# A minibinder for an Oleaceae SKP1-like protein, position by position

The target is an SKP1-like protein from Oleaceae, the olive family; the sequence shown may be one domain of it. SKP1 proteins are adaptors that link F-box proteins to ubiquitin ligases. The binder is a 91-residue minibinder built from helices.

Target sequence: MSSSEERKLILKSSDNEEFVVKESSAVQCLTIKNLVEDRCVSDPIPLVNVDSKILALVIEFMEKHADTTLSNSEKKEFDVEFVKKPFDDLLELILAANYLDFRELMDVLCNTCAKQMENWSVEEVREKFNIQNDYTVEEEKAVRAENPWAFE

Starting binder sequence: SLFSFFGEDEEEREEREEKLRAVIAVLKALLLALGKRYAKEILEKIKELREIEDVTEEDVQRAFEFFWRIIFRVREDLEAGLIPEEEEEEQ

This is the structural model for those sequences.
């Protein structure tokens, strides 16, 4: 049993909390992989767009998916439970996964969101994504009238 | 309908079609929410997505990428509208 001990990285959240992670886990994020290849390891890697709450969740996911002792079935069970979160948290995780270029996390999150979004009304979309309605009543009527196929 | 394909293929096809339909539904809502700056781009994407007959995993992935790109851009534009002078303004 040779040790799987390996180099550790320090990730620093936007609110300045530091997290120690295995390099092998963190390089699942292409953004981190590129930073590691270009940087000295003595400095924390600042993640200016990810707060500590969301970063902790991202790290939980990356450590689980880097764990070579887990079967694919066990990882799938983890994913199912992992995505049972309020949609606001899922959205923040999607933003973080995109920022980090963490493809596996993005794929899992997008699949979950697709199932939820297919049943949303226009009003629900605006609320969930914090989108302001900048149409007047007349403008909205015009768009609907000009593109009836889009609203069937 | 997809009932002409039974077995394993049918479930995978239905899943891909559900995902694409979800993206289209959200893009339609974005069209109403964001028509001023993004309407042409969104309408063109909706037309493109509706014409796909044999939905592949790549089609679904590209549709999600377009959707998230719009969302990220919308959030950036909203923040810029709130603090327009913060950029490189002082000269």
């Amino acid at each position: 049993m040779s040790s799987s001990e390996e180099r550790k990285l320090i990730l620093k959240s936007s609110d300045n909390e530091e997290f120690v992670v295995k390099e092998s886990s963190a390089v699942q994020c292409l953004t981190i992989k590129n930073l590691v290849e270009d940087r000295c390891v003595s400095d924390p890697i600042p993640l200016v767009n990810v707060d500590s709450k969301i970063l902790a969740l991202v790290i939980e996911f990356m450590e689980k998916h880097a764990d070579t002792t887990l079967s694919n079935s066990e990882k799938k069970e983890f994913d199912v439970e992992f995505v049972k979160k309020p949609f606001d948290d899922l959205l923040e995780l999607i933003l973080a996964a995109n920022y980090l270029d963490f493809r596996e996390l993005m794929d899992v999150l997008c699949n979950t969101c697709a199932k939820q979004m297919e049943n949303w009304s226009v009003e629900e979309v605006r609320e969930k994504f914090n989108i302001q309605n900048d149409y007047t009543v007349e403008e909205e009527k015009a768009v609907r009238a000009e593109n009836p196929w889009a609203f069937e | 309908s997809l009932f002409s394909f039974f077995g394993e293929d049918e479930e995978e096809r239905e899943e891909r079609e559900e995902k694409l339909r979800a993206v289209i539904a959200v893009l339609k809502a974005l069209l109403l929410a964001l028509g001023k700056r993004y309407a042409k781009e969104i309408l063109e994407k909706i037309k493109e997505l509706r014409e796909i007959e044999d939905v592949t995993e790549e089609d679904v992935q590209r549709a999600f990428e377009f959707f998230w790109r719009i969302i990220f851009r919308v959030r950036e534009d909203l923040e810029a509208g709130l603090i327009p002078e913060e950029e490189e303004e002082e000269q």

All structures and outcomes here are computational estimates; none has been measured in an experiment.

The site is mostly helical. Target residues Leu91, Ile94, Leu95, Cys110, Ala114, Met117, Val122 and Phe129 offer greasy surface, while Glu92, Asp107, Glu123, Glu127 and Glu139 add negative charge. A loop from Asn130 to Tyr135 and a stretch around Trp149 complete it. In the starting model, binder helices 1 and 3 cover the greasy surface, and helix 2 sits against Trp149.

## Helix 1, the loop after it, and helix 4

What happens when Ala33→His/Gly35→Asp alters the end of binder helix 1 and the loop beyond it?

Result: The pair is predicted to be damaging, and the starting design remains the current lead. There, Ala33 packs against the target's Arg126, and Gly35 lies at the edge of contact with Asp134 and Tyr135. The mutant's modelled pose is too uncertain to read new contacts. One inference is that His, larger and more polar than Ala, suits position 33 poorly, but the two substitutions are not separated.

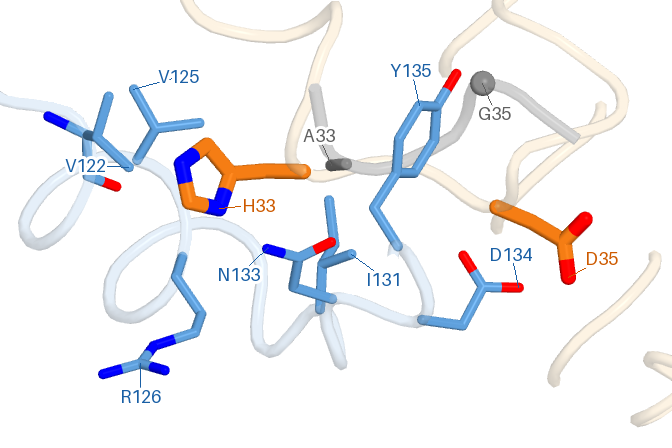
Close-up of Ala33→His/Gly35→Asp, with old side chains gray, new ones orange and target residues blue, including Val122, Arg126, Asp134 and Tyr135. Only one of the repeated predictions is pictured each time, with dashes for its possible hydrogen bonds; the description keeps to bonds found in a majority of the models.

What does Glu86→Lys do on binder helix 4?

Result: This single substitution is computed to be highly favorable, and the mutant becomes the current lead. Glu86 has no steady contact with the target. Lys86 forms salt bridges with the target's Glu123 and Glu127, packs on Asn130 and Ile131, and shares a backbone-to-backbone hydrogen bond with Asn130. The likely reason is charge: a positive side chain suits this acidic patch, where a negative one does not.

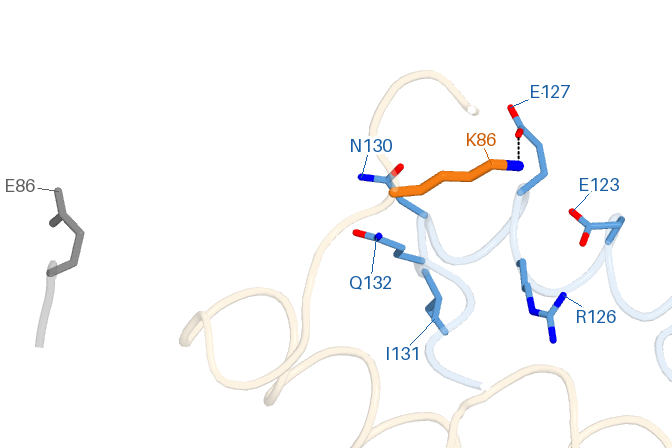
Glu86→Lys, with the old binder laid onto the new pose, near target residues Glu123, Glu127, Asn130 and Ile131.

Can helix 1 and its following loop take Glu15→Arg/Leu31→Met/Gly35→Arg?

Result: Together these are predicted to be severely damaging, so the Lys86 design stays in front. Arg35 does gain a salt bridge with the target's Asp134. Against that, Glu15 gives up its salt bridge with the target's Lys76, as expected when Arg brings a like charge. Met31 still packs on the target's Phe151, but the backbone hydrogen bond from position 31 to Tyr135 is gone, as is the bond from binder Lys36 to the backbone of Asp134. No single substitution can be blamed.

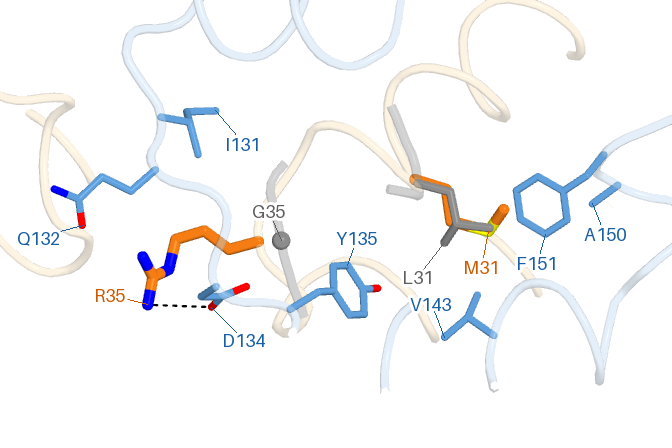
Close-up of Leu31→Met/Gly35→Arg beside target residues Asp134, Tyr135 and Phe151.

## Helix 2, with positions 85 and 18

How does Arg50→Lys/Glu85→Ser fare, one change on helix 2 and one in the loop before helix 4?

Result: The pair is computed to be favorable, and this mutant is the new current lead. Arg50 packs on the target's Trp149; Lys50 instead makes a side-chain hydrogen bond to that residue's backbone. Position 85 only grazes Asn130 and Gln132 before and after. The new hydrogen bond may help, though the share owed to each substitution is unknown.

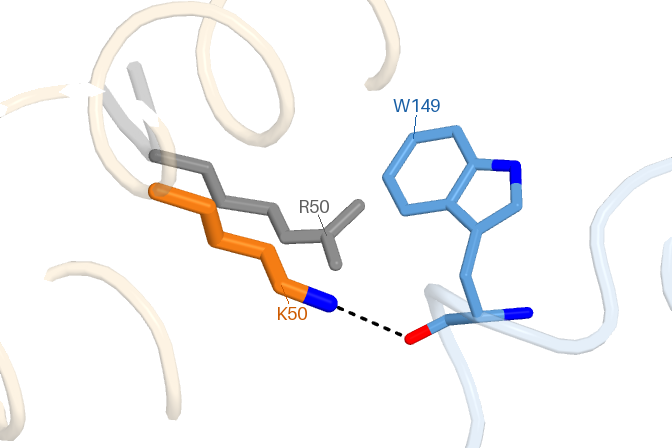
Close-up of Arg50→Lys next to the target's Trp149.

What if aromatic residues replace charged ones, through Glu18→Trp on helix 1 and Lys36→Phe on helix 2?

Result: The double mutant is predicted to be severely damaging and is not carried forward. Lys36 has a salt bridge with the target's Glu139 and hydrogen bonds with Asp134 through both its side chain and its backbone. Phe36 keeps only packing, on Tyr135 and Glu139. Trp18 still packs on the target's Lys115 but lacks Glu18's salt bridge to it. Lost charge pairing at both positions is a plausible cause, with the shares unresolved.

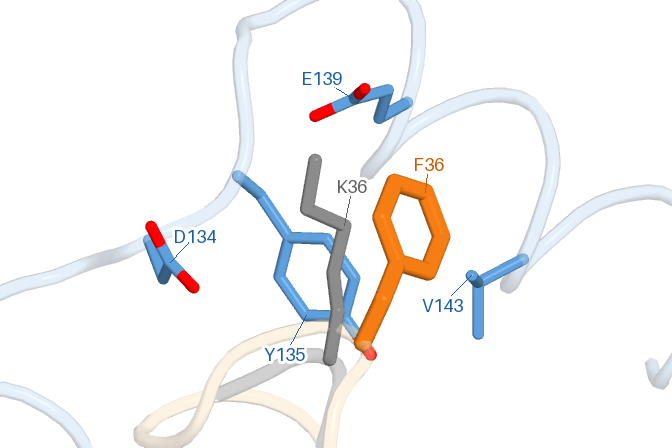
Close-up of Lys36→Phe with target residues Asp134, Tyr135, Glu139 and Val143.

## The faces of helices 1 and 3

Does the middle of helix 1 accept Lys28→Leu/Leu32→Ile/Ala33→Asp?

Result: No: the trio is computed to be strongly unfavorable, and the current lead is unchanged. In that lead, Lys28 packs on the target's Ala150, Leu32 reaches Val122, Tyr135, Glu140, Val143 and Phe151, and Ala33 sits on Val122 and Val125. The mutant's pose is again too uncertain to interpret. Asp33 would set a charge beside two valines, a likely but unproven part of the problem.

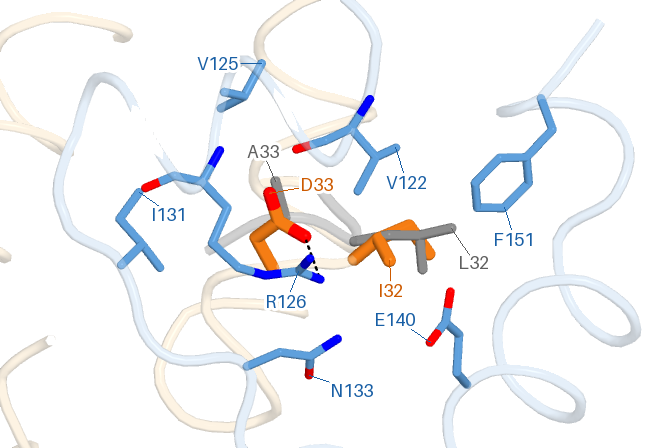
Close-up of Leu32→Ile/Ala33→Asp around target residues Val122, Val125, Arg126, Glu140 and Phe151.

What follows from Ala22→Val/Lys28→Gln on helix 1 with Phe72→Met on helix 3?

Result: This trio is predicted to be advantageous and becomes the current lead. Ala22 only brushes the target's Ala114, Lys115 and Glu118, whereas Val22 packs on all three. Gln28 keeps contact with Ala150 and adds side-chain hydrogen bonds to the backbone of Ala150 and Glu152. Met72 covers the same Leu91, Ile94 and Leu95 as Phe72. Binder Glu18 loses its contacts with Lys115. Val22's extra greasy surface may contribute, but the gain belongs to the set.

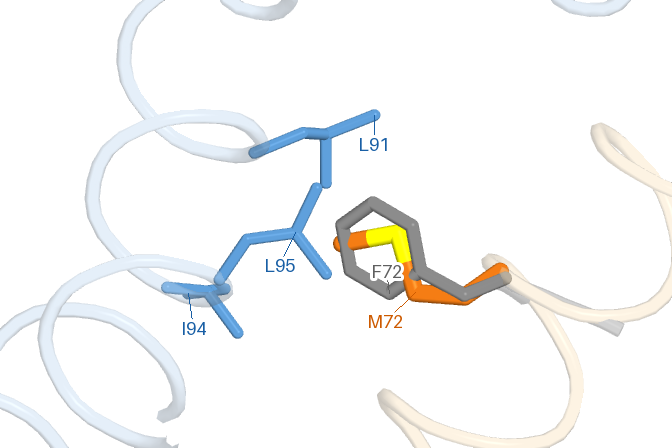
Close-up of Phe72→Met over target residues Leu91, Ile94 and Leu95.

How does the new lead respond to Ala29→Pro on helix 1 and Phe64→His/Val74→Phe on helix 3?

Result: The mutant is computed to be strongly unfavorable and is dropped. Pro29 gains packing on the target's Val122, and Phe74 adds Phe129 to its contact with Ile131. His64 keeps Cys110 and Asn111 but loses Asp107. Backbone hydrogen bonds from binder Leu31 to Tyr135 and from Ala33 to Arg126 also vanish. Proline commonly disturbs helices, which could explain those losses; the three effects remain entangled.

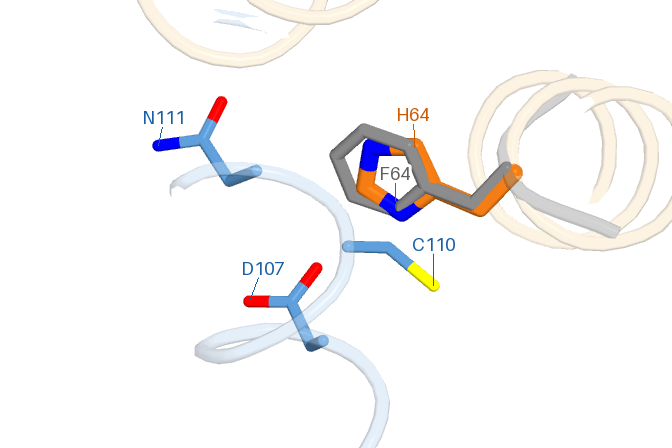
Close-up of Phe64→His near target residues Asp107, Cys110 and Asn111.

Is there room for Val26→Met on helix 1?

Result: This lone substitution is predicted to be severely damaging, so Val26 stays. Both side chains pack on the target's Ala114 and Met117, but Met26 loses Glu118. Elsewhere, binder Lys19 loses its salt bridge with Asp107 and its packing on Asn111. The longer Met side chain may fit less well here.

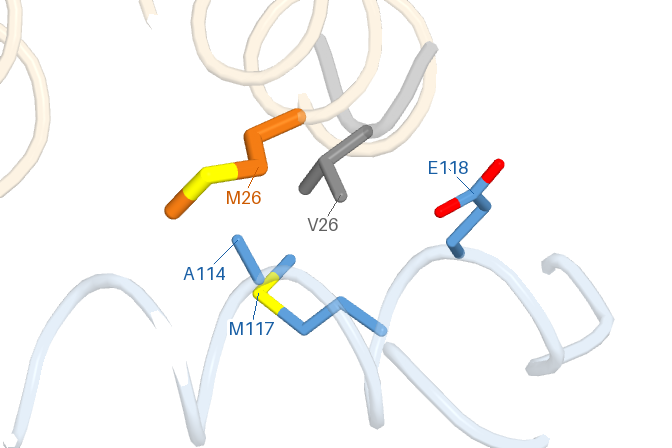
Close-up of Val26→Met with target residues Ala114, Met117 and Glu118.

## The start of helix 3 and the Pro84 loop

Does Gln61→Met near the start of helix 3 change anything?

Result: It is predicted to be tolerated, with essentially no change, and the current lead is kept. Gln61 barely reaches the target's Arg103. Met61 packs on Met106 and Asp107, and binder Glu58 gains a salt bridge with Arg103. These added contacts bring no computed benefit, and the model does not show why.

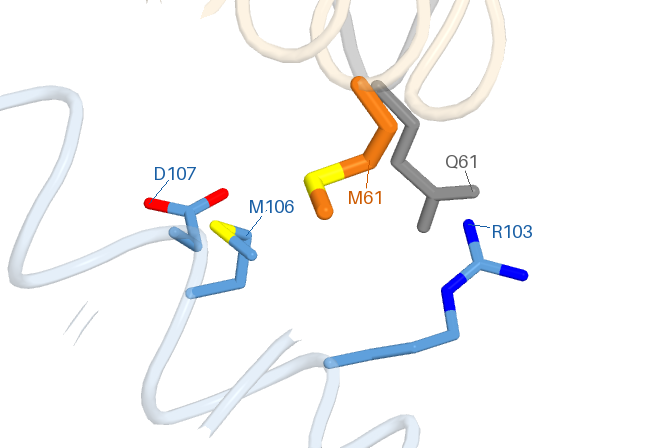
Close-up of Gln61→Met beside target residues Arg103, Met106 and Asp107.

What about Pro84→His, in the loop leading to helix 4?

Result: The substitution is computed to be unfavorable, and Pro84 is retained. Yet His84 keeps both the packing on the target's Gln132 and the backbone-to-backbone hydrogen bond with it. The contacts leave the decline unexplained.

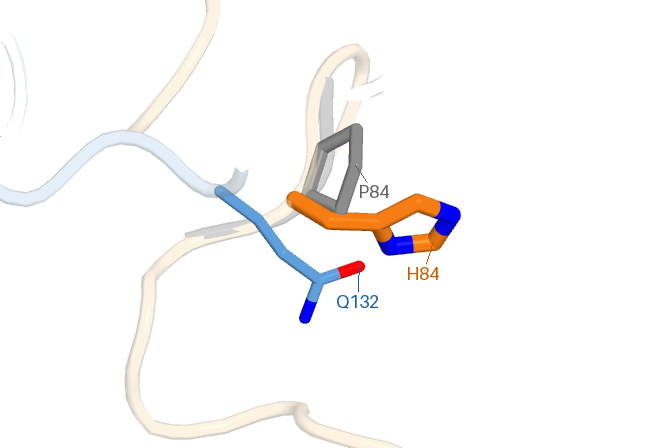
Close-up of Pro84→His at the target's Gln132.

And if the same loop position changes as Pro84→Lys, together with Glu89→Ala on helix 4?

Result: The pair is predicted to be neutral, so the lead does not move. Lys84 preserves the packing and backbone hydrogen bond with the target's Gln132, and Ala89 still packs on that residue. The unchanged contacts agree with the flat outcome, although opposing effects could be hidden in the pair.

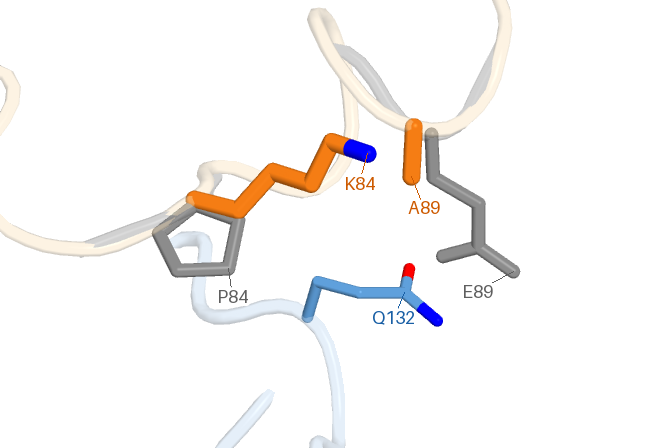
Close-up of Pro84→Lys/Glu89→Ala around the target's Gln132.

## Helix 3 and the far edge

What does Phe64→Glu do on helix 3?

Result: Alone, it is predicted to be severely damaging, and Phe64 remains. Phe64 packs on the target's Asp107, Cys110 and Asn111. Glu64 loses that packing and lies close to Asp107, where like charges probably repel. Binder Lys19 also loses its salt bridge with Asp107.

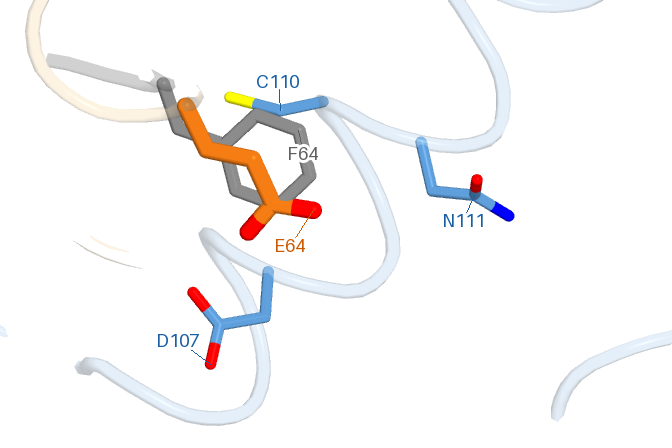
Close-up of Phe64→Glu near target residues Asp107, Cys110 and Asn111.

Do Arg37→Lys on helix 2, Gln61→Ser on helix 3 and Glu87→Phe on helix 4 shift the balance?

Result: The trio is computed to be tolerated, about level with the current lead, which stays. Phe87 gains packing on the target's Asn130 and a backbone hydrogen bond to it, while binder Lys86 loses its packing on Ile131. Lys37 loses a faint touch on Asp134, and Ser61 still only grazes Arg103. Gains and losses may cancel.

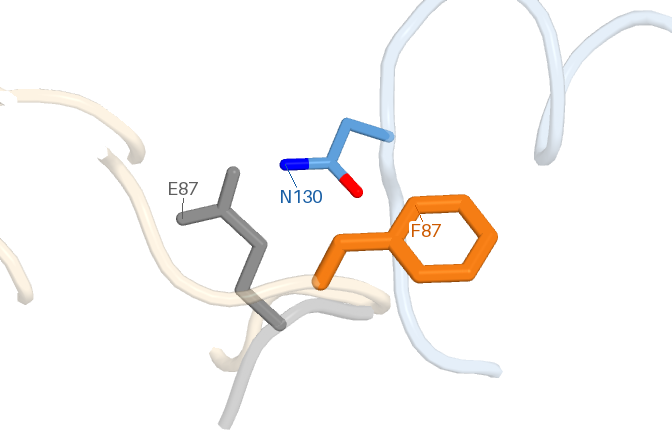
Close-up of Glu87→Phe beside the target's Asn130.

Can Gln61→Glu/Phe64→Leu rebalance helix 3?

Result: The pair is predicted to be damaging and is set aside. Glu61 forms a salt bridge with the target's Arg103. Leu64 keeps Cys110 and Asn111 but loses Asp107, and binder Lys19 again loses its salt bridge there. Leu is smaller than Phe and lacks its ring, which may matter, though the two substitutions are not isolated.

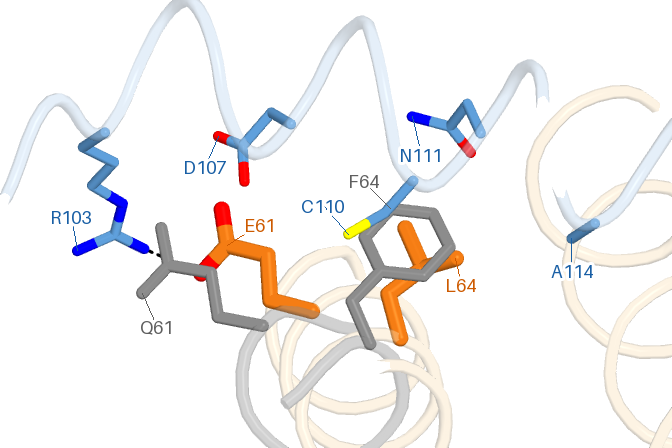
Close-up of Gln61→Glu/Phe64→Leu with target residues Arg103, Asp107, Cys110, Asn111 and Ala114.

What if Val60→His/Leu78→Tyr on helix 3 joins Ser85→Tyr in the loop?

Result: Together they are computed to be strongly unfavorable, and the lead survives. Both tyrosines pack on the target's Asn130, and binder Lys50 gains a salt bridge with Glu152. But Lys19 loses Asp107 and Asn111, and Phe64 loses Asp107. The bulky tyrosines may shift the binder, at a cost to contacts elsewhere.

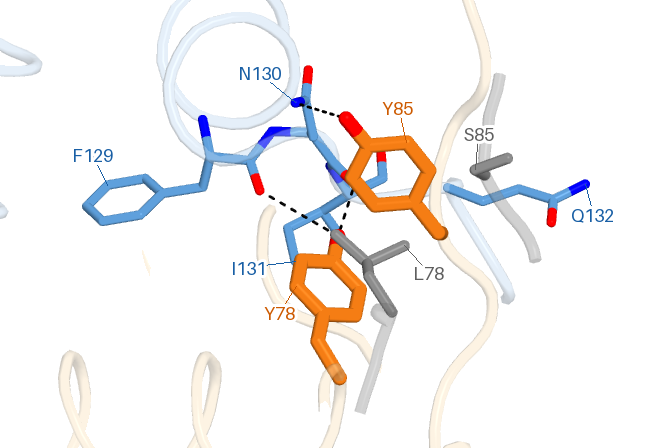
Close-up of Leu78→Tyr/Ser85→Tyr near target residues Phe129, Asn130, Ile131 and Gln132.

## What this target wants from a binder

The best design overall is the Val22/Gln28/Met72 mutant, which also carries Lys86, Lys50 and Ser85. It is predicted to be far better than the starting design.

Final binder sequence: SLFSFFGEDEEEREEREEKLRVVIAVLQALLLALGKRYAKEILEKIKELKEIEDVTEEDVQRAFEFFWRIIMRVREDLEAGLIPSKEEEEQ

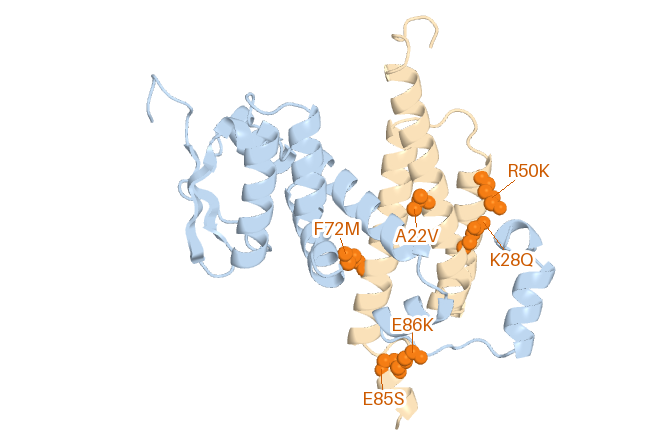
The whole final complex, with the target pale blue, the binder pale orange and the side chains that differ from the start shown as orange spheres.

The predictions most clearly favor a positive residue at position 86, facing the target's Glu123 and Glu127. They favor Phe at 64 over Glu; His and Leu also appear only in losing mutants, but alongside other changes. At 26, compact Val is preferred to Met.

Lys36, paired with the target's Asp134 and Glu139, looks worth keeping, as do small Ala33 and Gly35, though their replacements were never tested alone. Val22, Gln28 and Met72 are favored as a set, and Lys50 with Ser85 as a pair. The Lys19 salt bridge with Asp107 is absent from several losing mutants, so it merits protection.

Position 61 appears permissive, while 84 is unsettled: His is unfavorable, but Lys with Ala89 is neutral. In the final model, Phe67, Trp68 and Ile71 cover the greasy surface, Arg75 pairs with Glu92, and Leu43, Ile46 and Lys47 pack on Trp149; none of these was varied. The predictions advise against negative charge near Asp107, and against counting a new contact as a gain when it may cost others.